The starting design is a 124-residue nanobody that sits across a helical face of its target, dynein axonemal heavy chain 10-like isoform X1 from Ruditapes philippinarum. The sequence shown may be a single domain of that protein.

Target sequence: MTSSGQVIDDDRISRISVASNAVAAIPKSDLTETKSYAAPPQAVKDVLEAVMILVGYKGADLDWKNIKKVIGGTQFLKTIGDIDYEKISQETRAKAMNKVSEYSHESIKAISSATTIFYDWVIAVAKE

Starting nanobody: QVQLQESGGGLVQTGGSLRLSCKASGRTFSTIEVAWSRQAPGKQREFVASIGAKHDFRYYSGSVKGRFTVSRDNAKETVYLQMNDLKPEDSAVYYCAAIFYNEDLPPFDYSDYWGRGTQVTVSS

Folding the sequences together gives this model.
Amino acid sequence: MTSSGQVIDDDRISRISVASNAVAAIPKSDLTETKSYAAPPQAVKDVLEAVMILVGYKGADLDWKNIKKVIGGTQFLKTIGDIDYEKISQETRAKAMNKVSEYSHESIKAISSATTIFYDWVIAVAKE
Amino acid sequence: QVQLQESGGGLVQTGGSLRLSCKASGRTFSTIEVAWSRQAPGKQREFVASIGAKHDFRYYSGSVKGRFTVSRDNAKETVYLQMNDLKPEDSAVYYCAAIFYNEDLPPFDYSDYWGRGTQVTVSS
């Protein structure tokens, strides 16, 4: 019988489950605020580029205009829920990690609550 | 706070099926993500499957994907784990837990509450 107070599961799929559900719960107002940037802070752009890489976008599709279009759509949440995380290549995971490697949870948290949730999702999916 | 009770375990032959139930009480059930984990003797507890709160996102470990299905019934405040094509390596005590995102701690912390578990034994 378990008792209170402990971090229980360091399984990658469990971490992805928690982070994906958190992404789905981001308040619409926070997404609207994120999309309101004409020129986002670099950390916001880097995190959301990593998200785009992990859901399958490449090259020119990683520009800020397309990022804003994608993250605001209902298809994005369907993609998050349907993606086969075990089949994302190590190359793709490494590209996403390279976008965010200089940041930490705490450094992103100082900038944006919604971006923090995205950052934690990137780490769950991409970090080895 | 939430209280969880597992049921539905038992003895079954290889290839058989079982359905486990996780009955929740306390907090509003529809707002919690629920995970199943299992622990075999001498092994670490491992993640099996989870189901999300608002969007019913479903996740499975590689070892059970395609054989197990998680579902929820908010009216009955119950999560189910349908286990098909059972194998001897699925033998374990199965636990359910409410899991939560906590942005103030490492982002993969989840509930410290687990029930007593329900034993699943798959014979050869």

Residues are numbered sequentially along each chain, not by an antibody scheme, and all replacements are in the binder. Every structure and outcome here is a model's prediction, plausible but untested by experiment.

The interface centres on the target helix carrying S17, S20 and N21. Binder E33 and S50 hydrogen bond to target S17, while binder F47, F57 and Y59 lie along the helix. In CDR3, Y101 reaches target D120, and D104 forms a salt bridge with target K109. This design is the first template.

The first mutant combines E to L at position 33, in CDR1, with H to N at position 55, in CDR2. The modelled interface improves. Leucine gives up the hydrogen bond to target S17 but rests against V18 and N21. Asparagine loses the histidine's contact with target L77, keeps A24 and hydrogen bonds to N21. Removing a charge beside a valine may help, as may the new bond, but the effects cannot be separated. This mutant becomes the template.

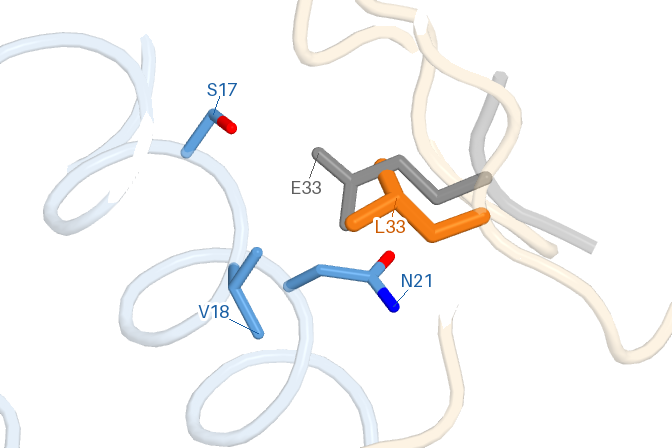
E to L at position 33 beside target S17, V18 and N21, with the old side chain gray, the new one orange and target residues blue. In every panel, a dashed line is a polar contact in that particular model; the text goes by what most predictions agree on, which may be fewer bonds.

G to K at position 52, with Y to F at position 110, is predicted to be severely damaging. In the template, the CDR2 glycine grazes target N21 and the CDR3 tyrosine lies against V18. The mutant cannot be placed reliably, so its contacts are unknown. A long lysine may not fit where there was no side chain. The template is kept.

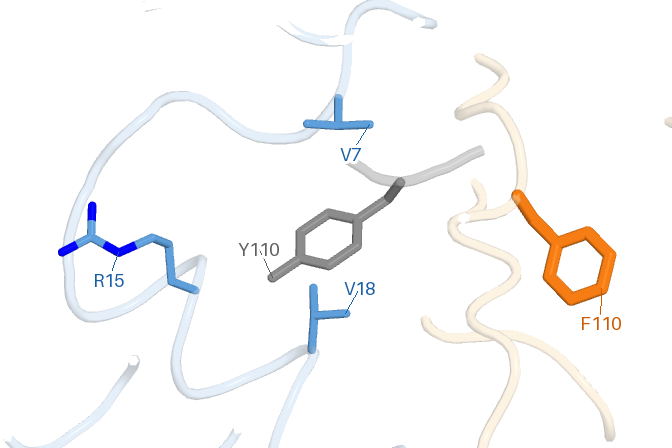
Y to F at position 110, overlaid on the template's pose, near target V7, R15 and V18.

Pairing S to K at position 50 with F to L at position 108 is predicted to destabilize the complex greatly. The serine hydrogen bonds to target S17, and the phenylalanine covers target R15, I123 and A124. No dependable binding arrangement emerges without them, perhaps because lysine brings bulk and charge into a close polar contact. Neither replacement is retained.

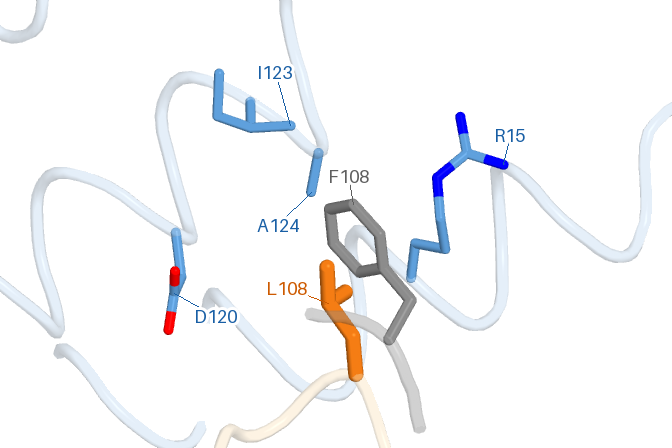
F to L at position 108 with target R15, D120, I123 and A124.

The next mutant carries S to Y at position 50, F to Y at position 57, Y to F at position 59 and F to I at position 108. The modelled interface deteriorates sharply. The template's F57 occupies a largely nonpolar patch around target A24, L77, I80 and G81, while its S50 and Y59 hydrogen bond to the central helix. Disturbing all three may spoil the fit of CDR2, but the mutant's placement is too uncertain to show how. The template stands.

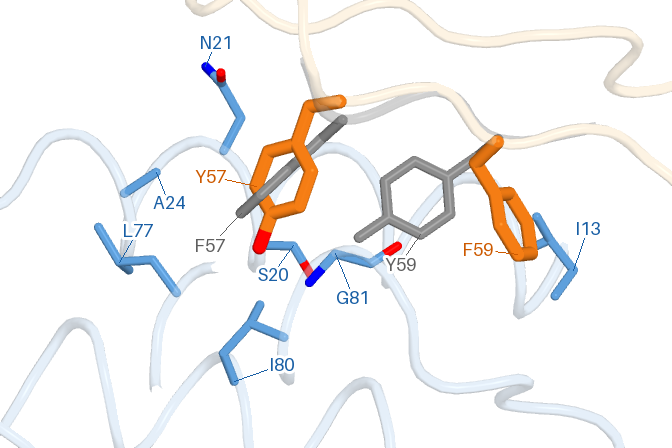
F to Y at position 57 and Y to F at position 59, overlaid on the template's pose, with target I13, S20, A24, L77 and I80.

F to H at position 57, together with D to S at position 109, is predicted to be damaging. Histidine hydrogen bonds to the backbone of target L77, but of the phenylalanine's broad packing only G81 remains. Nearby, binder N55 loses its bond to target N21. Position 109 merely brushes the target's N-terminal loop in either form, so the likelier cause is a smaller, more polar ring on the nonpolar patch. The mutant is set aside.

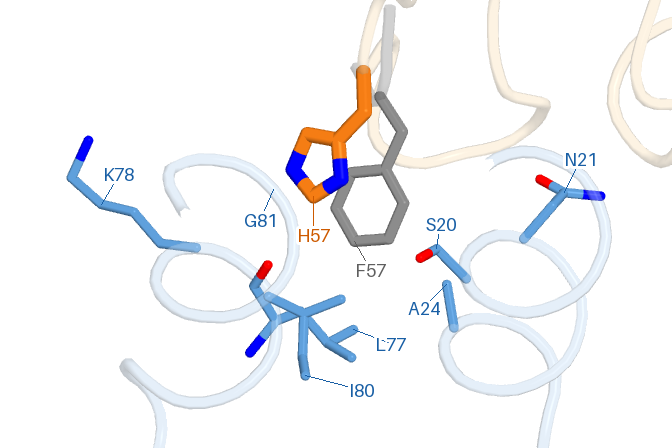
F to H at position 57 among target S20, A24, L77, I80 and G81.

With S to T at position 50 and D to T at position 109, the modelled interface deteriorates markedly. T50 hydrogen bonds to target N21 instead of S17, and T109 makes no lasting contact. Binder F47 also loses target S14, and binder Y59 loses I16 and S17. Even one added methyl group at position 50 may therefore disturb the seating on the helix, although it is not tested alone. The template is unchanged.

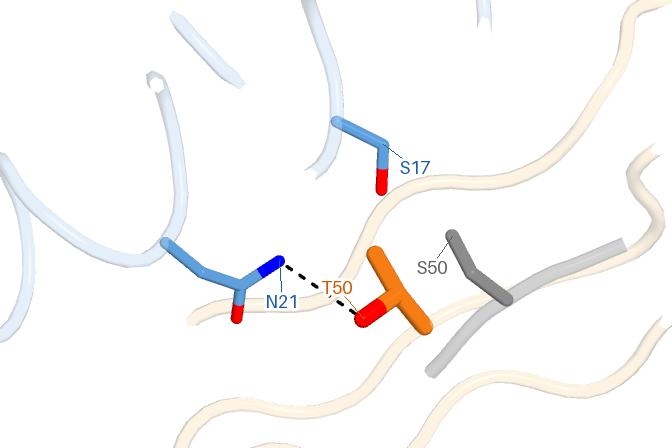
S to T at position 50 with target S17 and N21.

Another mutant joins G to H at position 52, F to Y at position 57, E to S at position 103 and D to N at position 109. The set is predicted to be highly damaging. It alters the ring on the nonpolar patch and removes a glutamate that hydrogen bonds to target S113. No trustworthy complex results, as with lysine at position 52, which is consistent with a lack of room there. None is carried forward.

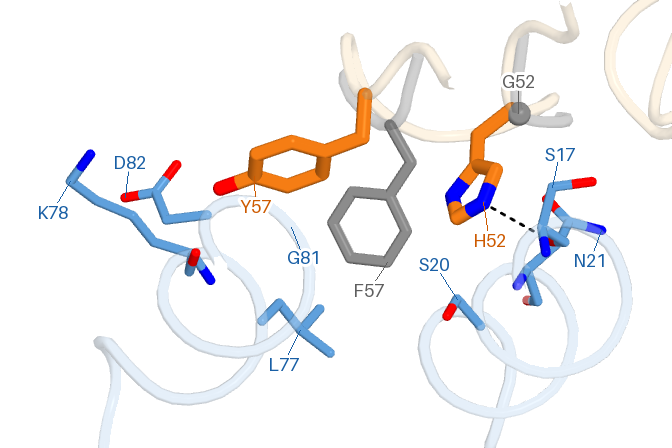
F to Y at position 57 and G to H at position 52 near target S17, S20, N21, L77 and G81.

Within CDR3, Y to L at position 101, P to S at position 107, D to N at position 109 and D to Y at position 112 are together predicted to destabilize the complex strongly. Leucine loses the tyrosine's hold on target A22, I117 and D120, and serine loses the proline's contact with target H105. The binder shifts, and its Y112 lies along target V7, I8 and D9, pairing backbones with V7. This gain on the loop apparently cannot offset the losses on the helices, and the template remains.

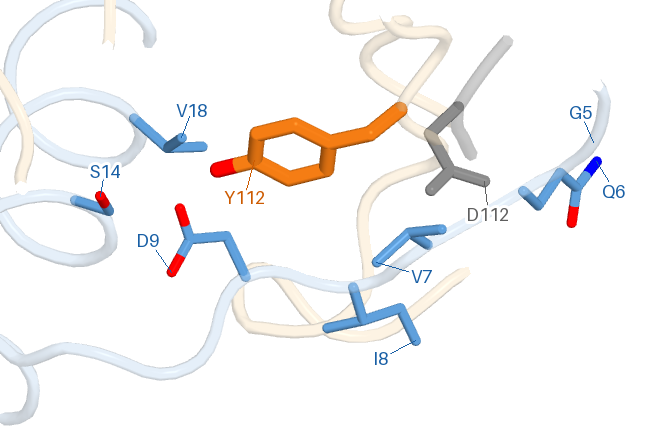
D to Y at position 112 beside target Q6, V7, I8 and D9.

When L to D at position 33 accompanies D to Q at position 112, the modelled interface deteriorates. Aspartate gives up the leucine's packing against target V18 and scarcely reaches N21, while glutamine only skims the N-terminal loop. The backbone bond from binder A53 to target N21 also disappears. A short, charged side chain seems poorly suited to position 33, and the template keeps its leucine.

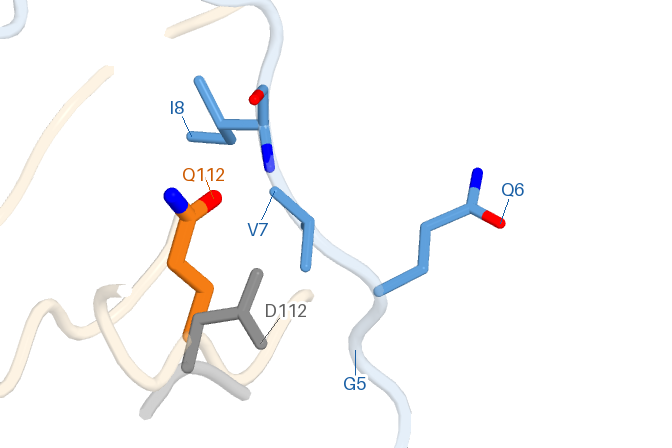
D to Q at position 112 with target G5, Q6, V7 and I8.

The combination of L to M at position 33, A to L at position 35, Y to F at position 59 and Y to N at position 110 is predicted to be tolerated, with little net change. Methionine covers target S17, V18 and N21, and F59 keeps the tyrosine's packing without its bond to target S20, suggesting that the ring matters more than the hydroxyl. The binder shifts, losing contacts at positions 55 and 110 while its Y101 gains target N21 and A25. The template is not replaced.

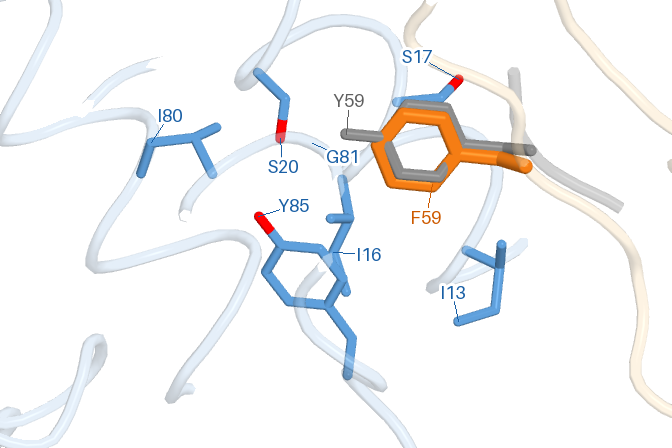
Y to F at position 59 among target I13, I16, S17, S20 and Y85.

F to A at position 108, with D to R at position 112, is predicted to be advantageous. Alanine abandons the phenylalanine's contacts with target R15, I123 and A124, and arginine makes only glancing contact with target T2, S3 and V18. Elsewhere, binder I32 gains target N21 and binder Y101 gains A25, but some CDR2 contacts lapse and binder E103 approaches the like-charged target D30. These contacts do not readily explain the result. Both replacements enter the template.

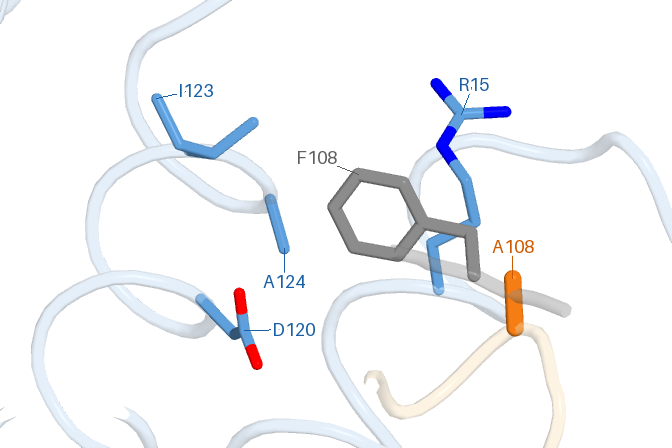
F to A at position 108 with target R15, D120, I123 and A124.

The following mutant has L to E at position 33, Y to P at position 101, E to S at position 103 and A to F at position 108. The modelled interface deteriorates severely. Glutamate hydrogen bonds to target S17 and N21, and phenylalanine regains R15, but proline loses the tyrosine's contacts with target A22 and A25. That loss and the cost of burying a charge at position 33 plausibly outweigh the new bonds. The mutant is discarded.

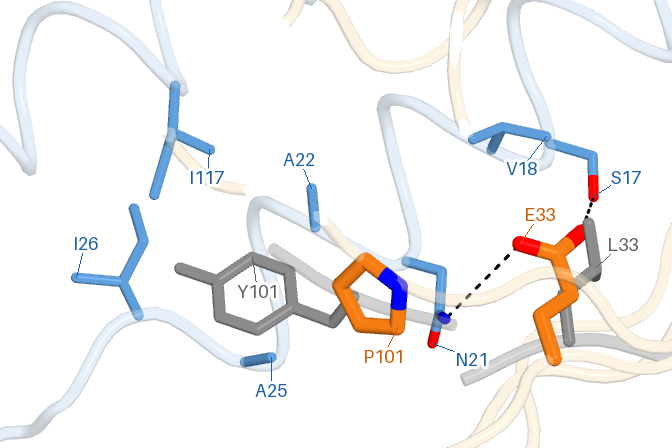
L to E at position 33 and Y to P at position 101 with target S17, V18, N21, A22 and A25.

S to W at position 50 and Y to L at position 113 are predicted to destabilize the complex substantially. Tryptophan presses against target S17 and S20 in place of the serine's hydrogen bond, and leucine loses the tyrosine's contact with target M1. The binder moves, gaining a salt bridge from its R45 to target D10 but losing helix contacts at its I32, F47 and Y59. Bulk at position 50 again appears to unseat it, and the template is retained.

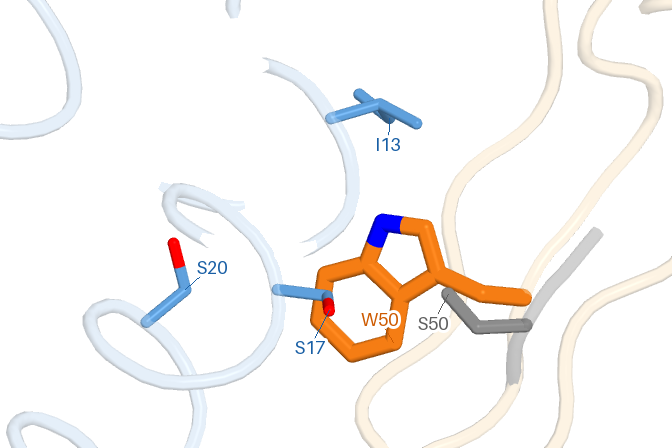
S to W at position 50 beside target I13, S17 and S20.

With S to G at position 30, T to I at position 31, A to W at position 53 and E to P at position 103, the modelled interface improves. The first three positions have no persistent target contact before or after. Proline lightly touches target I117 and removes the negative charge near target D30. Relief of repulsion or a change in loop shape may contribute, but no replacement is isolated, and serine at position 103 does not rescue earlier mutants. All four pass into the template.

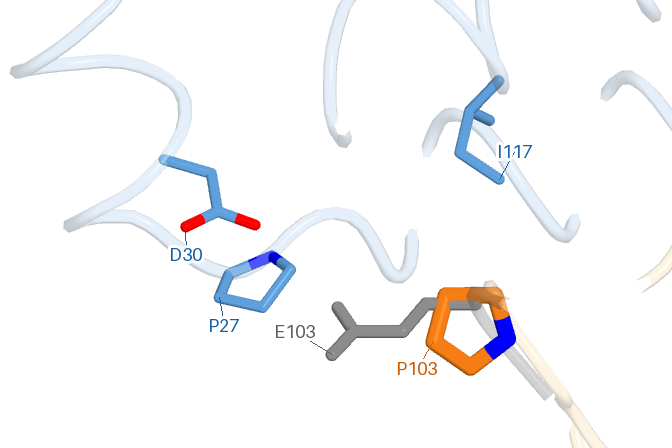
E to P at position 103 with target P27, D30 and I117.

Y to D at position 101, combined with P to K at position 107, is predicted to be damaging. Aspartate loses the ring's contacts with target A22 and A25. Lysine reaches target A22 and makes a backbone hydrogen bond with D120, but the proline's packing on V18, A19 and D120 is gone, and the binder shifts. Two charged residues probably cover this mostly nonpolar surface less well. Neither is adopted.

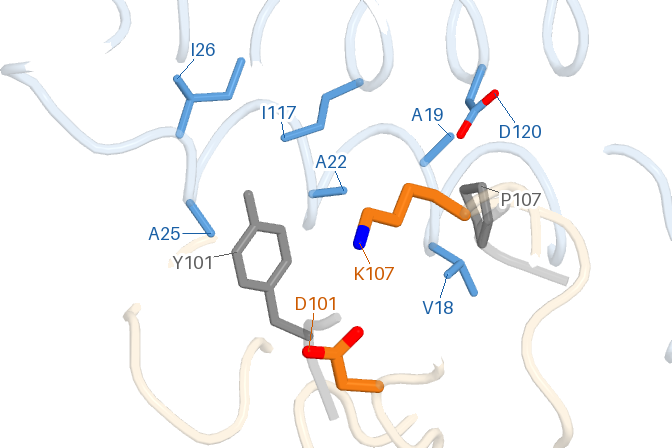
P to K at position 107 and Y to D at position 101 near target V18, A19, A22, A25 and D120.

The best design overall thus differs from the start by G30, I31, L33, W53, N55, P103, A108 and R112. Its interface is modelled with confidence and is predicted to be far better than the original.

Final nanobody: QVQLQESGGGLVQTGGSLRLSCKASGRTFGIILVAWSRQAPGKQREFVASIGWKNDFRYYSGSVKGRFTVSRDNAKETVYLQMNDLKPEDSAVYYCAAIFYNPDLPPADYSRYWGRGTQVTVSS

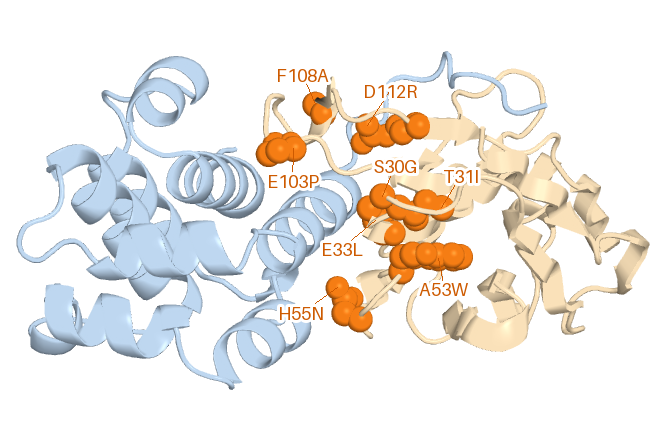
The whole final complex, with the target pale blue, the binder pale orange and side chains that differ from the start as orange spheres.

The predictions favor a binder that closely covers the target helix from I13 to A25. On the binder, this means a nonpolar leucine or methionine at position 33, aromatic rings at 47, 59 and 101, and phenylalanine at 57 for the patch around target L77 and I80. Binder P107 and Y110 add cover over target V18, while the small polar S50 and N55 hydrogen bond to target S17 and N21. Because replacements always come in groups, these preferences remain inferences. The predictions argue against enlarging binder S50 or G52, placing an acidic residue at position 33 or near target D30, removing the ring at position 101, and trading contacts on the central helix for new ones on the target's N-terminal loop.